Antibody substitutions against a tail fiber assembly protein

The surface this antibody Fv covers runs across short helices, strands and loops of a tail fiber assembly protein from Enterobacteriaceae, and mixes hydrophobic side chains with charged ones. All the structures and binding effects described here are computed predictions, not measurements.

Target sequence: MVNIKNFTPGNPKTPEQLELANKHRVLFLFSEDGQEWYEAQKQFAADTIKFSYDSDGVIRSISRDVSALWPVNMSVAEVADTTANREWISAAAGGLMVRTL

Starting Fv: VH: DVQLQESGPSLVKPSQTLSLTCSVTGDLIIPNRLSWIRKFPGNRLEYMGYVRYGLPPVYNPSLKSRISITRDTSKNQYYLDLNSVTTEDTATYYCANGAGDYWGQGTLVTVSA VL: DIVLTQSPATLSVTPGNSVSLSCRASQSVSIFLHWYQQKSHESPRLLIKAAVLLDSGIPSRFSGSGSGTDFTLSINSVETEDFGMYFCQQDDSKPYTFGGGTKLEIK

Folding the sequences together gives this model.
């Protein structure tokens, strides 16, 4: 299951990104291991539950569609869409329990 | 911050194509997902569809044969085309980002002869 | 399509009192139910994500609960700025759908 840590704003790295940034002041997000957010989304499975969490492990957004997330200063992970995981995410969203997964 | 603004004609005749533009400005220029939503008279909201970076658009099946959502990344603009409109397409049209926390102000489009 | 039924259609309340607004889905949407506020002549404003997550900048008097088919938006000690329309929205199943809304008005 995908877990990509600590997306932050960063400078464009490809010619395509550079052109967008120069023309339109486009903001890109990069994970701590250097993955760009729009490309990184391709790693997530279609039918999983995706969530963003902050540096304290608090879940801030949850979606089945990873394209609904904009993880500024957050990590993004996925879990299988099971009854147990839906219950876990609902409980974790009420508390700070992301690390147990 | 991000700002979204809809623009286009306020009056369209039946059978014509309704064409709207969503202009995105601010610190975050290319939303991961850009959606079009409309609000009919009587407070009924309809999710029309969306575009994503690098993937095909997704449309509400009720509009599939009539709707087109596209973008021009060089202008940071997103477009809604709705073909063959009738008076039942009279609504306030909104664009919104994928997270749903940024919406345009909405534009009322009236379809009448 | 998943039908979201909101009740009551209109809710009259004196500022300072607490209210609960209901959204019922025609089939389970798990936790993928969101709440929006819309005041006259304004755009919708996201309040609650995924049934329970308060969006950034939203006052703590708002809270959400529920999963599956029955969802509640609660406003503790309603303030005068809270009057307007409230909509639930699901993104569990395509097409995404909205509820019919609850009008919160001053008593």
């Amino acid at each position: 299951m995908v877990n990509i840590k600590n997306f932050t704003p960063g400078n464009p790295k490809t010619p395509e990104q550079l052109e967008l940034a120069n023309k339109h002041r486009v903001l890109f997000l990069f994970s701590e291991d250097g993955q760009e957010w729009y490309e990184a989304q391709k790693q997530f499975a279609a039918d999983t539950i995706k969530f963003s969490y902050d540096s304290d492990g608090v879940i801030r957004s949850i979606s089945r569609d990873v394209s609904a997330l904009w993880p500024v200063n957050m990590s993004v992970a996925e879990v299988a869409d099971t009854t147990a995981n839906r219950e876990w995410i609902s409980a974790a969203a009420g508390g700070l329990m992301v690390r147990t997964l | 911050d991000v700002q979204l603004q809809e623009s286009g004609p306020s009056l369209v005749k039946p059978s014509q194509t309704l064409s709207l533009t969503c202009s995105v400005t601010g610190d975050l220029i290319i939303p991961n997902r850009l959606s079009w939503i409309r609000k009919f008279p009587g407070n009924r909201l309809e999710y029309m569809g969306y575009v994503r970076y690098g993937l095909p658009p997704v449309y509400n099946p009720s509009l599939k044969s009539r709707i087109s959502i596209t973008r021009d990344t060089s202008k940071n603009q997103y477009y809604l085309d709705l073909n063959s409109v009738t008076t039942e397409d009279t609504a306030t049209y909104y664009c919104a980002n994928g997270a749903g926390d940024y919406w345009g102000q909405g534009t009322l489009v009236t379809v009448s002869a | 399509d998943i039908v979201l039924t909101q009740s009551p259609a209109t809710l009259s309340v004196t500022p300072g009192n607490s209210v609960s607004l209901s959204c019922r889905a025609s089939q389970s949407v798990s936790i993928f139910l969101h709440w929006y506020q819309q005041k006259s002549h304004e755009s919708p404003r996201l309040l609650i994500k995924a049934a329970v997550l308060l969006d950034s900048g939203i006052p703590s008097r708002f809270s959400g609960s529920g999963s599956g088919t029955d969802f509640t938006l609660s406003i503790n000690s309603v303030e005068t700025e809270d009057f307007g329309m409230y909509f639930c929205q699901q993104d569990d199943s395509k097409p995404y759908t909205f509820g019919g809304g609850t009008k919160l008005e001053i008593k």

Residues are numbered sequentially along each chain, not by an antibody numbering scheme. Binder residues are marked VH or VL, and all others belong to the target. Each mutant is compared with the parent sequence, meaning the best design up to that point.

VL I31 in CDR-L1 rests on target I62 and I89, and VL L53 in CDR-L2 lies against S61, I62 and A93. What happens when VL I31V and VL L53N are made together?

The mutant is less likely to bind, by the model, and is set aside. VL V31 touches S90 instead of the isoleucines, while VL N53 only grazes A93. A shorter side chain and a polar one probably cover this hydrophobic patch less well, though their effects cannot be separated.

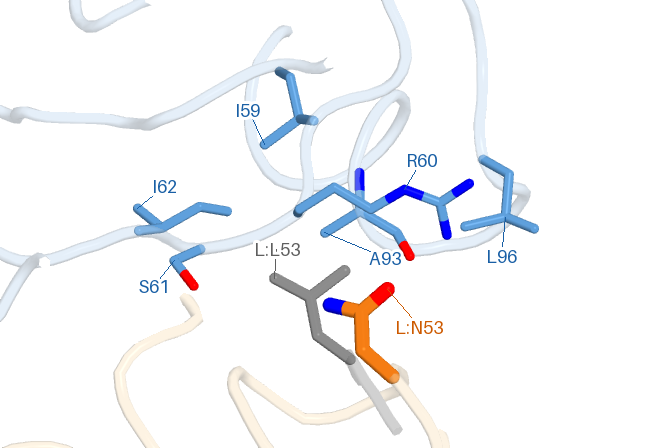
VL L53N near target S61, I62 and A93, with the old side chain gray, the new one orange and target residues blue. In every panel, a dashed line is a polar contact in that particular model; the discussion ignores those that don't recur across predictions.

VH I30, in CDR-H1, makes only glancing contact with target Y38. How does VH I30N fare?

It is predicted to improve binding and enters the parent sequence. VH N30 settles against W70. Elsewhere, VH R52 gains a salt bridge with D65, VH Y53 reaches L20 and VH T73 hydrogen-bonds to the backbone of H24, while a few other contacts lapse. The benefit may come from this wider resettling as much as from the asparagine itself.

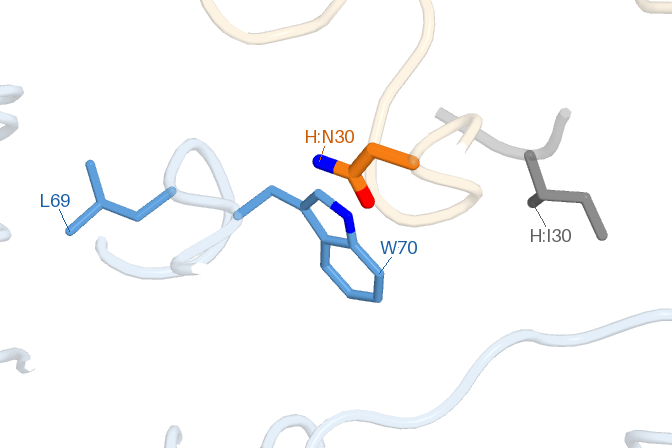
VH I30N beside target L69 and W70, with the old binder laid onto the new pose.

In CDR-L1, VL S30 hydrogen-bonds to target D81, and VL F32 sits against I49, S63 and R64. What is the effect of VL S30K with VL F32A?

Together they are predicted to impair binding severely, and neither is kept. The model cannot place this Fv with confidence, so there are no new contacts to read. Lysine might pair with D81, but it also brings a long, positive side chain near R64 and R86, while alanine gives up the ring's packing. Either could contribute.

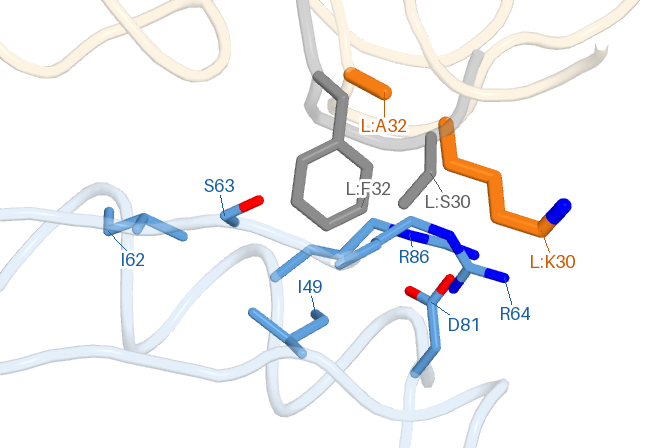
VL S30K and VL F32A near target I49, R64, D81 and R86.

VH L28 in CDR-H1 brushes target L27 and W70, and the framework residue VL K49 hydrogen-bonds to the backbone of R60. What follows from VH L28V plus VL K49Y?

Predicted binding is about the same, and the parent sequence stands. Neither new residue keeps a consistent contact with the target, which suggests that the old contacts contributed little.

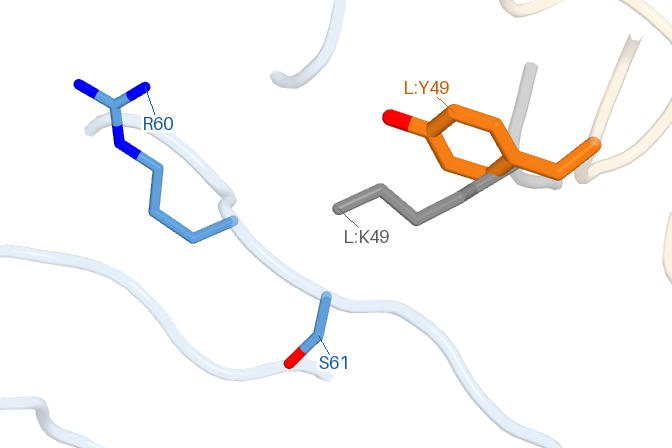
VL K49Y beside target R60 and S61.

What does VL S30N alone do, in place of the serine that hydrogen-bonds to target D81?

By the model, it makes the Fv less likely to bind, so serine stays. VL N30 lies against R86 and loses the bond to D81, and neighboring VL I31 trades R86 for I62. Asparagine can form hydrogen bonds too, but its larger side chain may not fit the geometry that suits a hydroxyl.

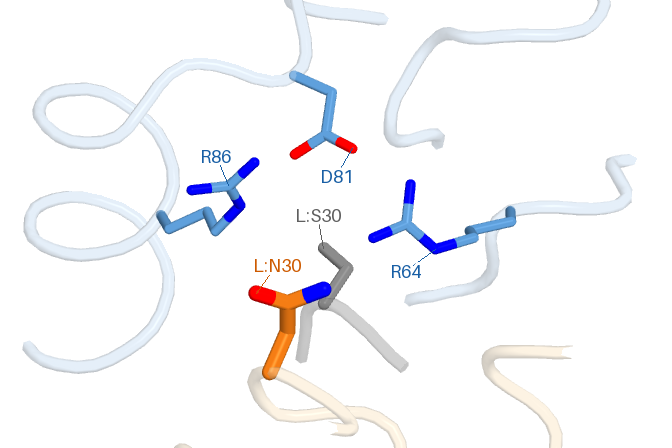
VL S30N among target R64, D81 and R86.

VH L28 still just touches target L27 and W70, and VL F32 still covers I49, S63 and R64. How does the combination of VH L28S and VL F32G turn out?

This pair is predicted to improve binding, and both substitutions are carried forward. VH S28 skims L27, and VL G32 has no lasting target contact. However, VL I31 regains I62, and VH T73 forms new hydrogen bonds involving K23 and R25, although VH Y50 loses its bond to D65. Removing bulk may let the Fv seat better, but this mutant cannot show which substitution is responsible.

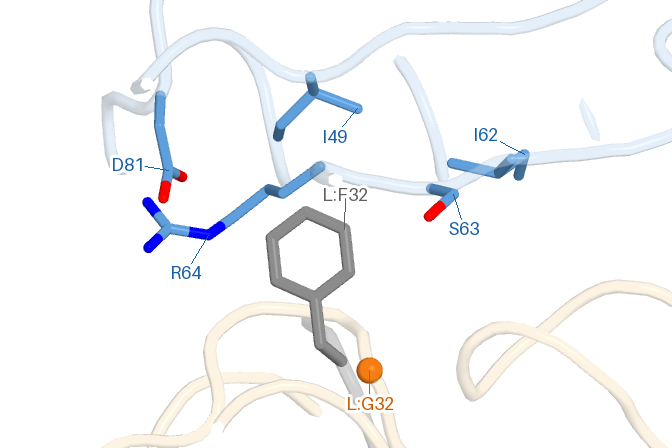
VL F32G near target I49, S63 and R64.

VL S30 keeps its hydrogen bond to target D81 in this parent sequence. What comes of VL S30R?

The mutant is far less likely to bind, by the model, and is dropped. No reliable arrangement of the complex emerges. As with lysine, a long positive side chain could be crowded or repelled by R64 and R86, despite the acidic D81 nearby.

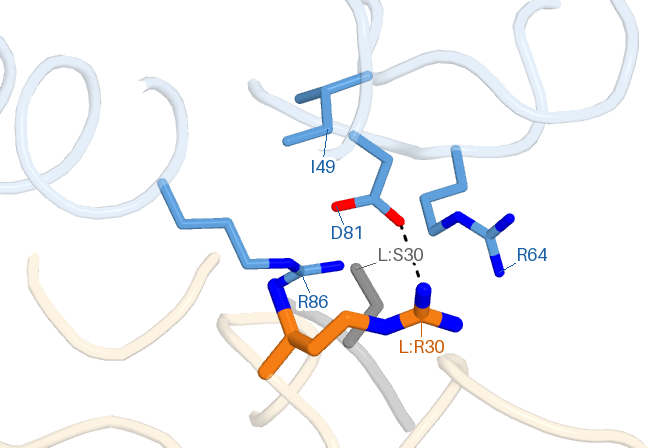
VL S30R near target R64, D81 and R86.

In CDR-H1, VH N30 leans on target W70 and VH P31 lightly touches L27. What do VH N30I and VH P31L do together?

The prediction is a large impairment of binding, and the parent sequence is retained. The position of the Fv becomes uncertain. This mutant undoes the earlier favorable asparagine and removes a proline that may hold the loop in shape, and the loss cannot be divided between them.

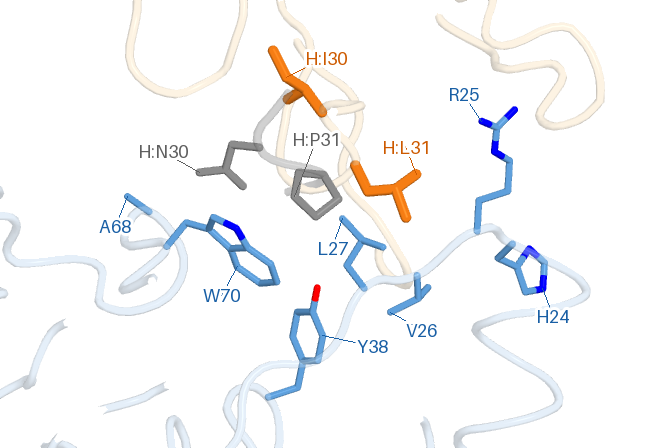
VH N30I and VH P31L near target L27, Y38 and W70, with the mutant laid onto the earlier design's pose.

With VH S28 and VL G32 now present, what does VL S30N do to the position that hydrogen-bonds to target D81?

Here it is predicted to impair binding greatly, and it is again discarded. This time the model finds no trustworthy docking. Since an uncharged replacement is also disfavored, size or hydrogen-bond geometry probably matters at this position, beyond any effect of charge.

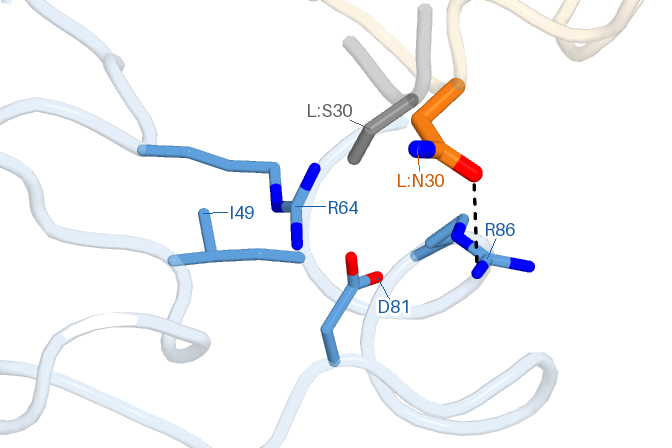
VL S30N near target I49, R64, D81 and R86.

VL L53 now spans target I59, R60, S61, I62 and A93. What is the result of VL L53Y?

Binding becomes much less likely, by the model, and leucine remains. The complex is too uncertain to assign contacts. Leucine seems to fit this patch closely, and a longer, rigid ring with a hydroxyl may have no room.

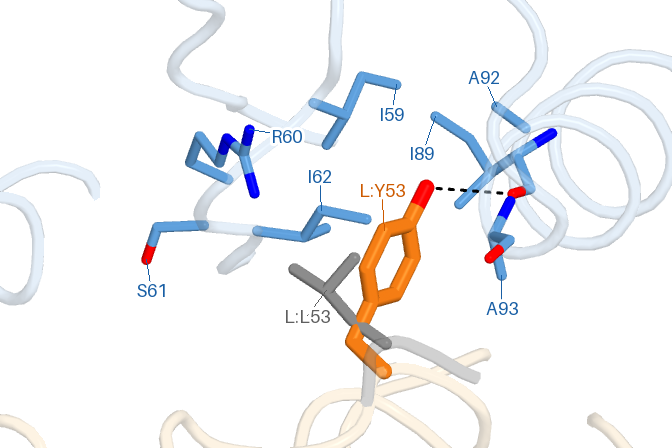
VL L53Y against target I59, R60, S61, I62 and A93.

VH N30 contacts target W70, while VH N32, also in CDR-H1, hydrogen-bonds to the backbone of L69. How do VH N30L and VH N32L fare as a pair?

They are predicted to impair binding sharply and are not adopted. VL contacts aside, VH L30 only grazes L27 and W70, and VH L32 hardly reaches Y38. VH Y53 also leaves V26, and VH T73 loses its bonds with K23 and R25. The leucines appear to unsettle the surrounding interface without packing well themselves.

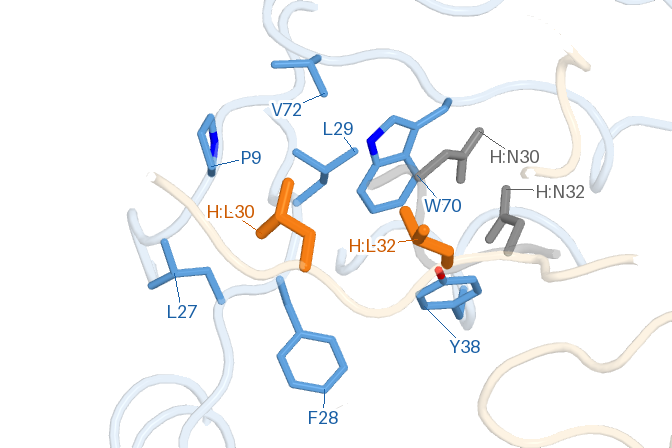
VH N30L and VH N32L near target L27, Y38 and W70, with the old binder laid onto the new pose.

What if VH N32V alone replaces the asparagine bonded to the backbone of target L69?

The model rates binding about as likely as before, so the parent sequence is unchanged. VH V32 nestles against A68 and W70, and this packing may offset the lost hydrogen bond. The previous loss therefore seems to involve VH position 30 or leucine's shape more than that bond.

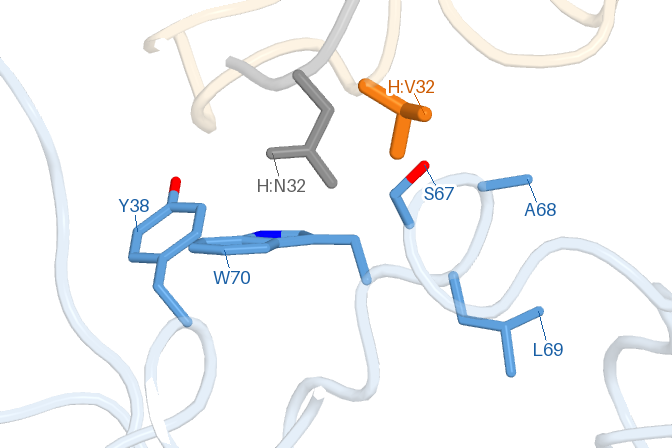
VH N32V beside target A68, L69 and W70.

VL I31 currently touches target I49, I62 and S63. What does VL I31F bring?

The mutant is more likely to bind, by the model, and becomes the parent sequence. VL F31 keeps I49 and I62 and extends to R86 and I89, while a few contacts elsewhere fade. The larger ring plausibly fills the hydrophobic space between the target's strands and helix.

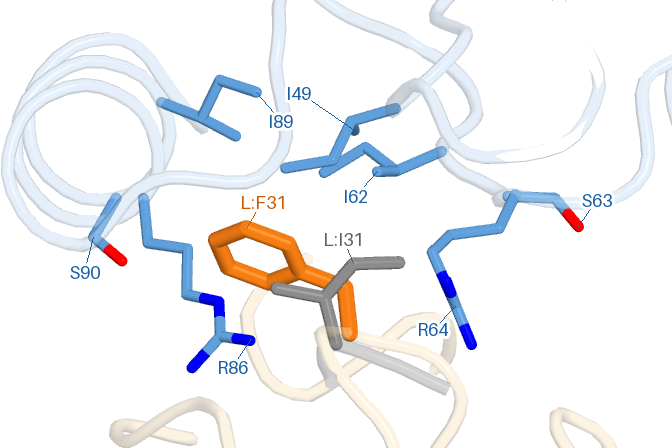
VL I31F among target I49, I62, R86 and I89.

Next door, VL G32 has no persistent contact with the target. What happens with VL G32F, which restores the starting residue?

It is predicted to impair binding heavily, so glycine is kept. The ring returns to I49, S63 and R64, but the whole Fv shifts. CDR-H1 gains a salt bridge and backbone bonds with R25, while VH Y53 loses L20 and V26, and VL S30 loses R64. At least beside VL F31, bulk here seems to push the Fv out of its preferred position.

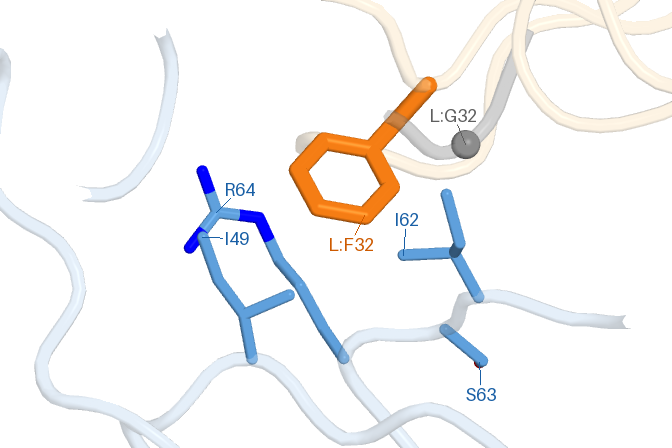
VL G32F near target I49, I62, S63 and R64.

VH A99, in CDR-H3, does not regularly touch the target. What is the effect of VH A99Q?

It is predicted to leave binding essentially unchanged and is not kept. The glutamine only just reaches A68, probably too lightly to matter.

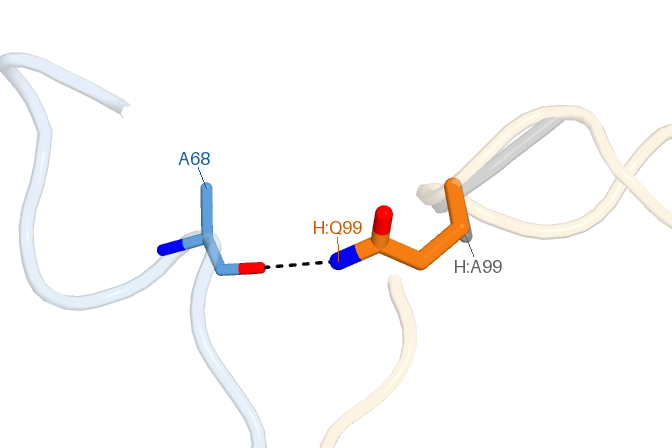
VH A99Q near target A68.

The best design overall carries VH L28S, VH I30N, VL I31F and VL F32G. It is far more likely to bind than the starting Fv, by the model, and its interface is predicted with confidence.

Final Fv: VH: DVQLQESGPSLVKPSQTLSLTCSVTGDSINPNRLSWIRKFPGNRLEYMGYVRYGLPPVYNPSLKSRISITRDTSKNQYYLDLNSVTTEDTATYYCANGAGDYWGQGTLVTVSA VL: DIVLTQSPATLSVTPGNSVSLSCRASQSVSFGLHWYQQKSHESPRLLIKAAVLLDSGIPSRFSGSGSGTDFTLSINSVETEDFGMYFCQQDDSKPYTFGGGTKLEIK

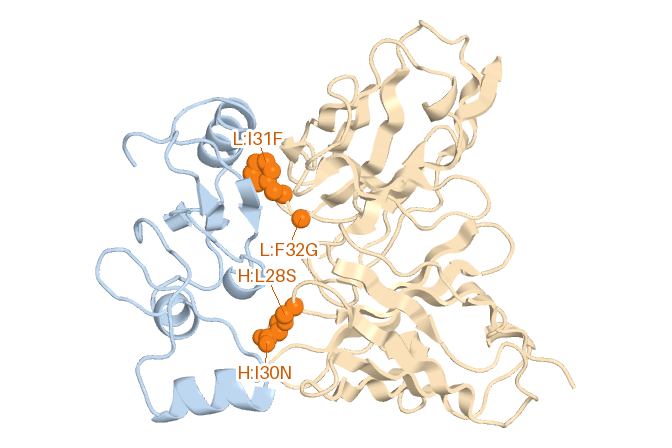
The final complex, with the target pale blue, the binder pale orange and side chains that differ from the start as orange spheres.

The predictions favor hydrophobic cover around target I62: phenylalanine at VL 31 for I49, I62, R86 and I89, and leucine at VL 53 for the I59 to I62 stretch and A93. Beside the phenylalanine, they favor glycine at VL 32 and a small serine at VL 30, near R64 and D81. In VH they favor asparagine at position 30, near W70, while positions 32 and 99 tolerate the valine and glutamine tried singly.

The final interface also has VH P31 on Y38 and W70, VH Y53 on L20 and V26, VH R52 hydrogen-bonded to S67 and VL D92 in a salt bridge with R64, though none of these was tested alone. The model disfavors larger or positive side chains at VL 30, a ring at VL 32 next to VL F31, tyrosine at VL 53, and the mutants that put isoleucine or leucine at VH 30 along with a nearby leucine.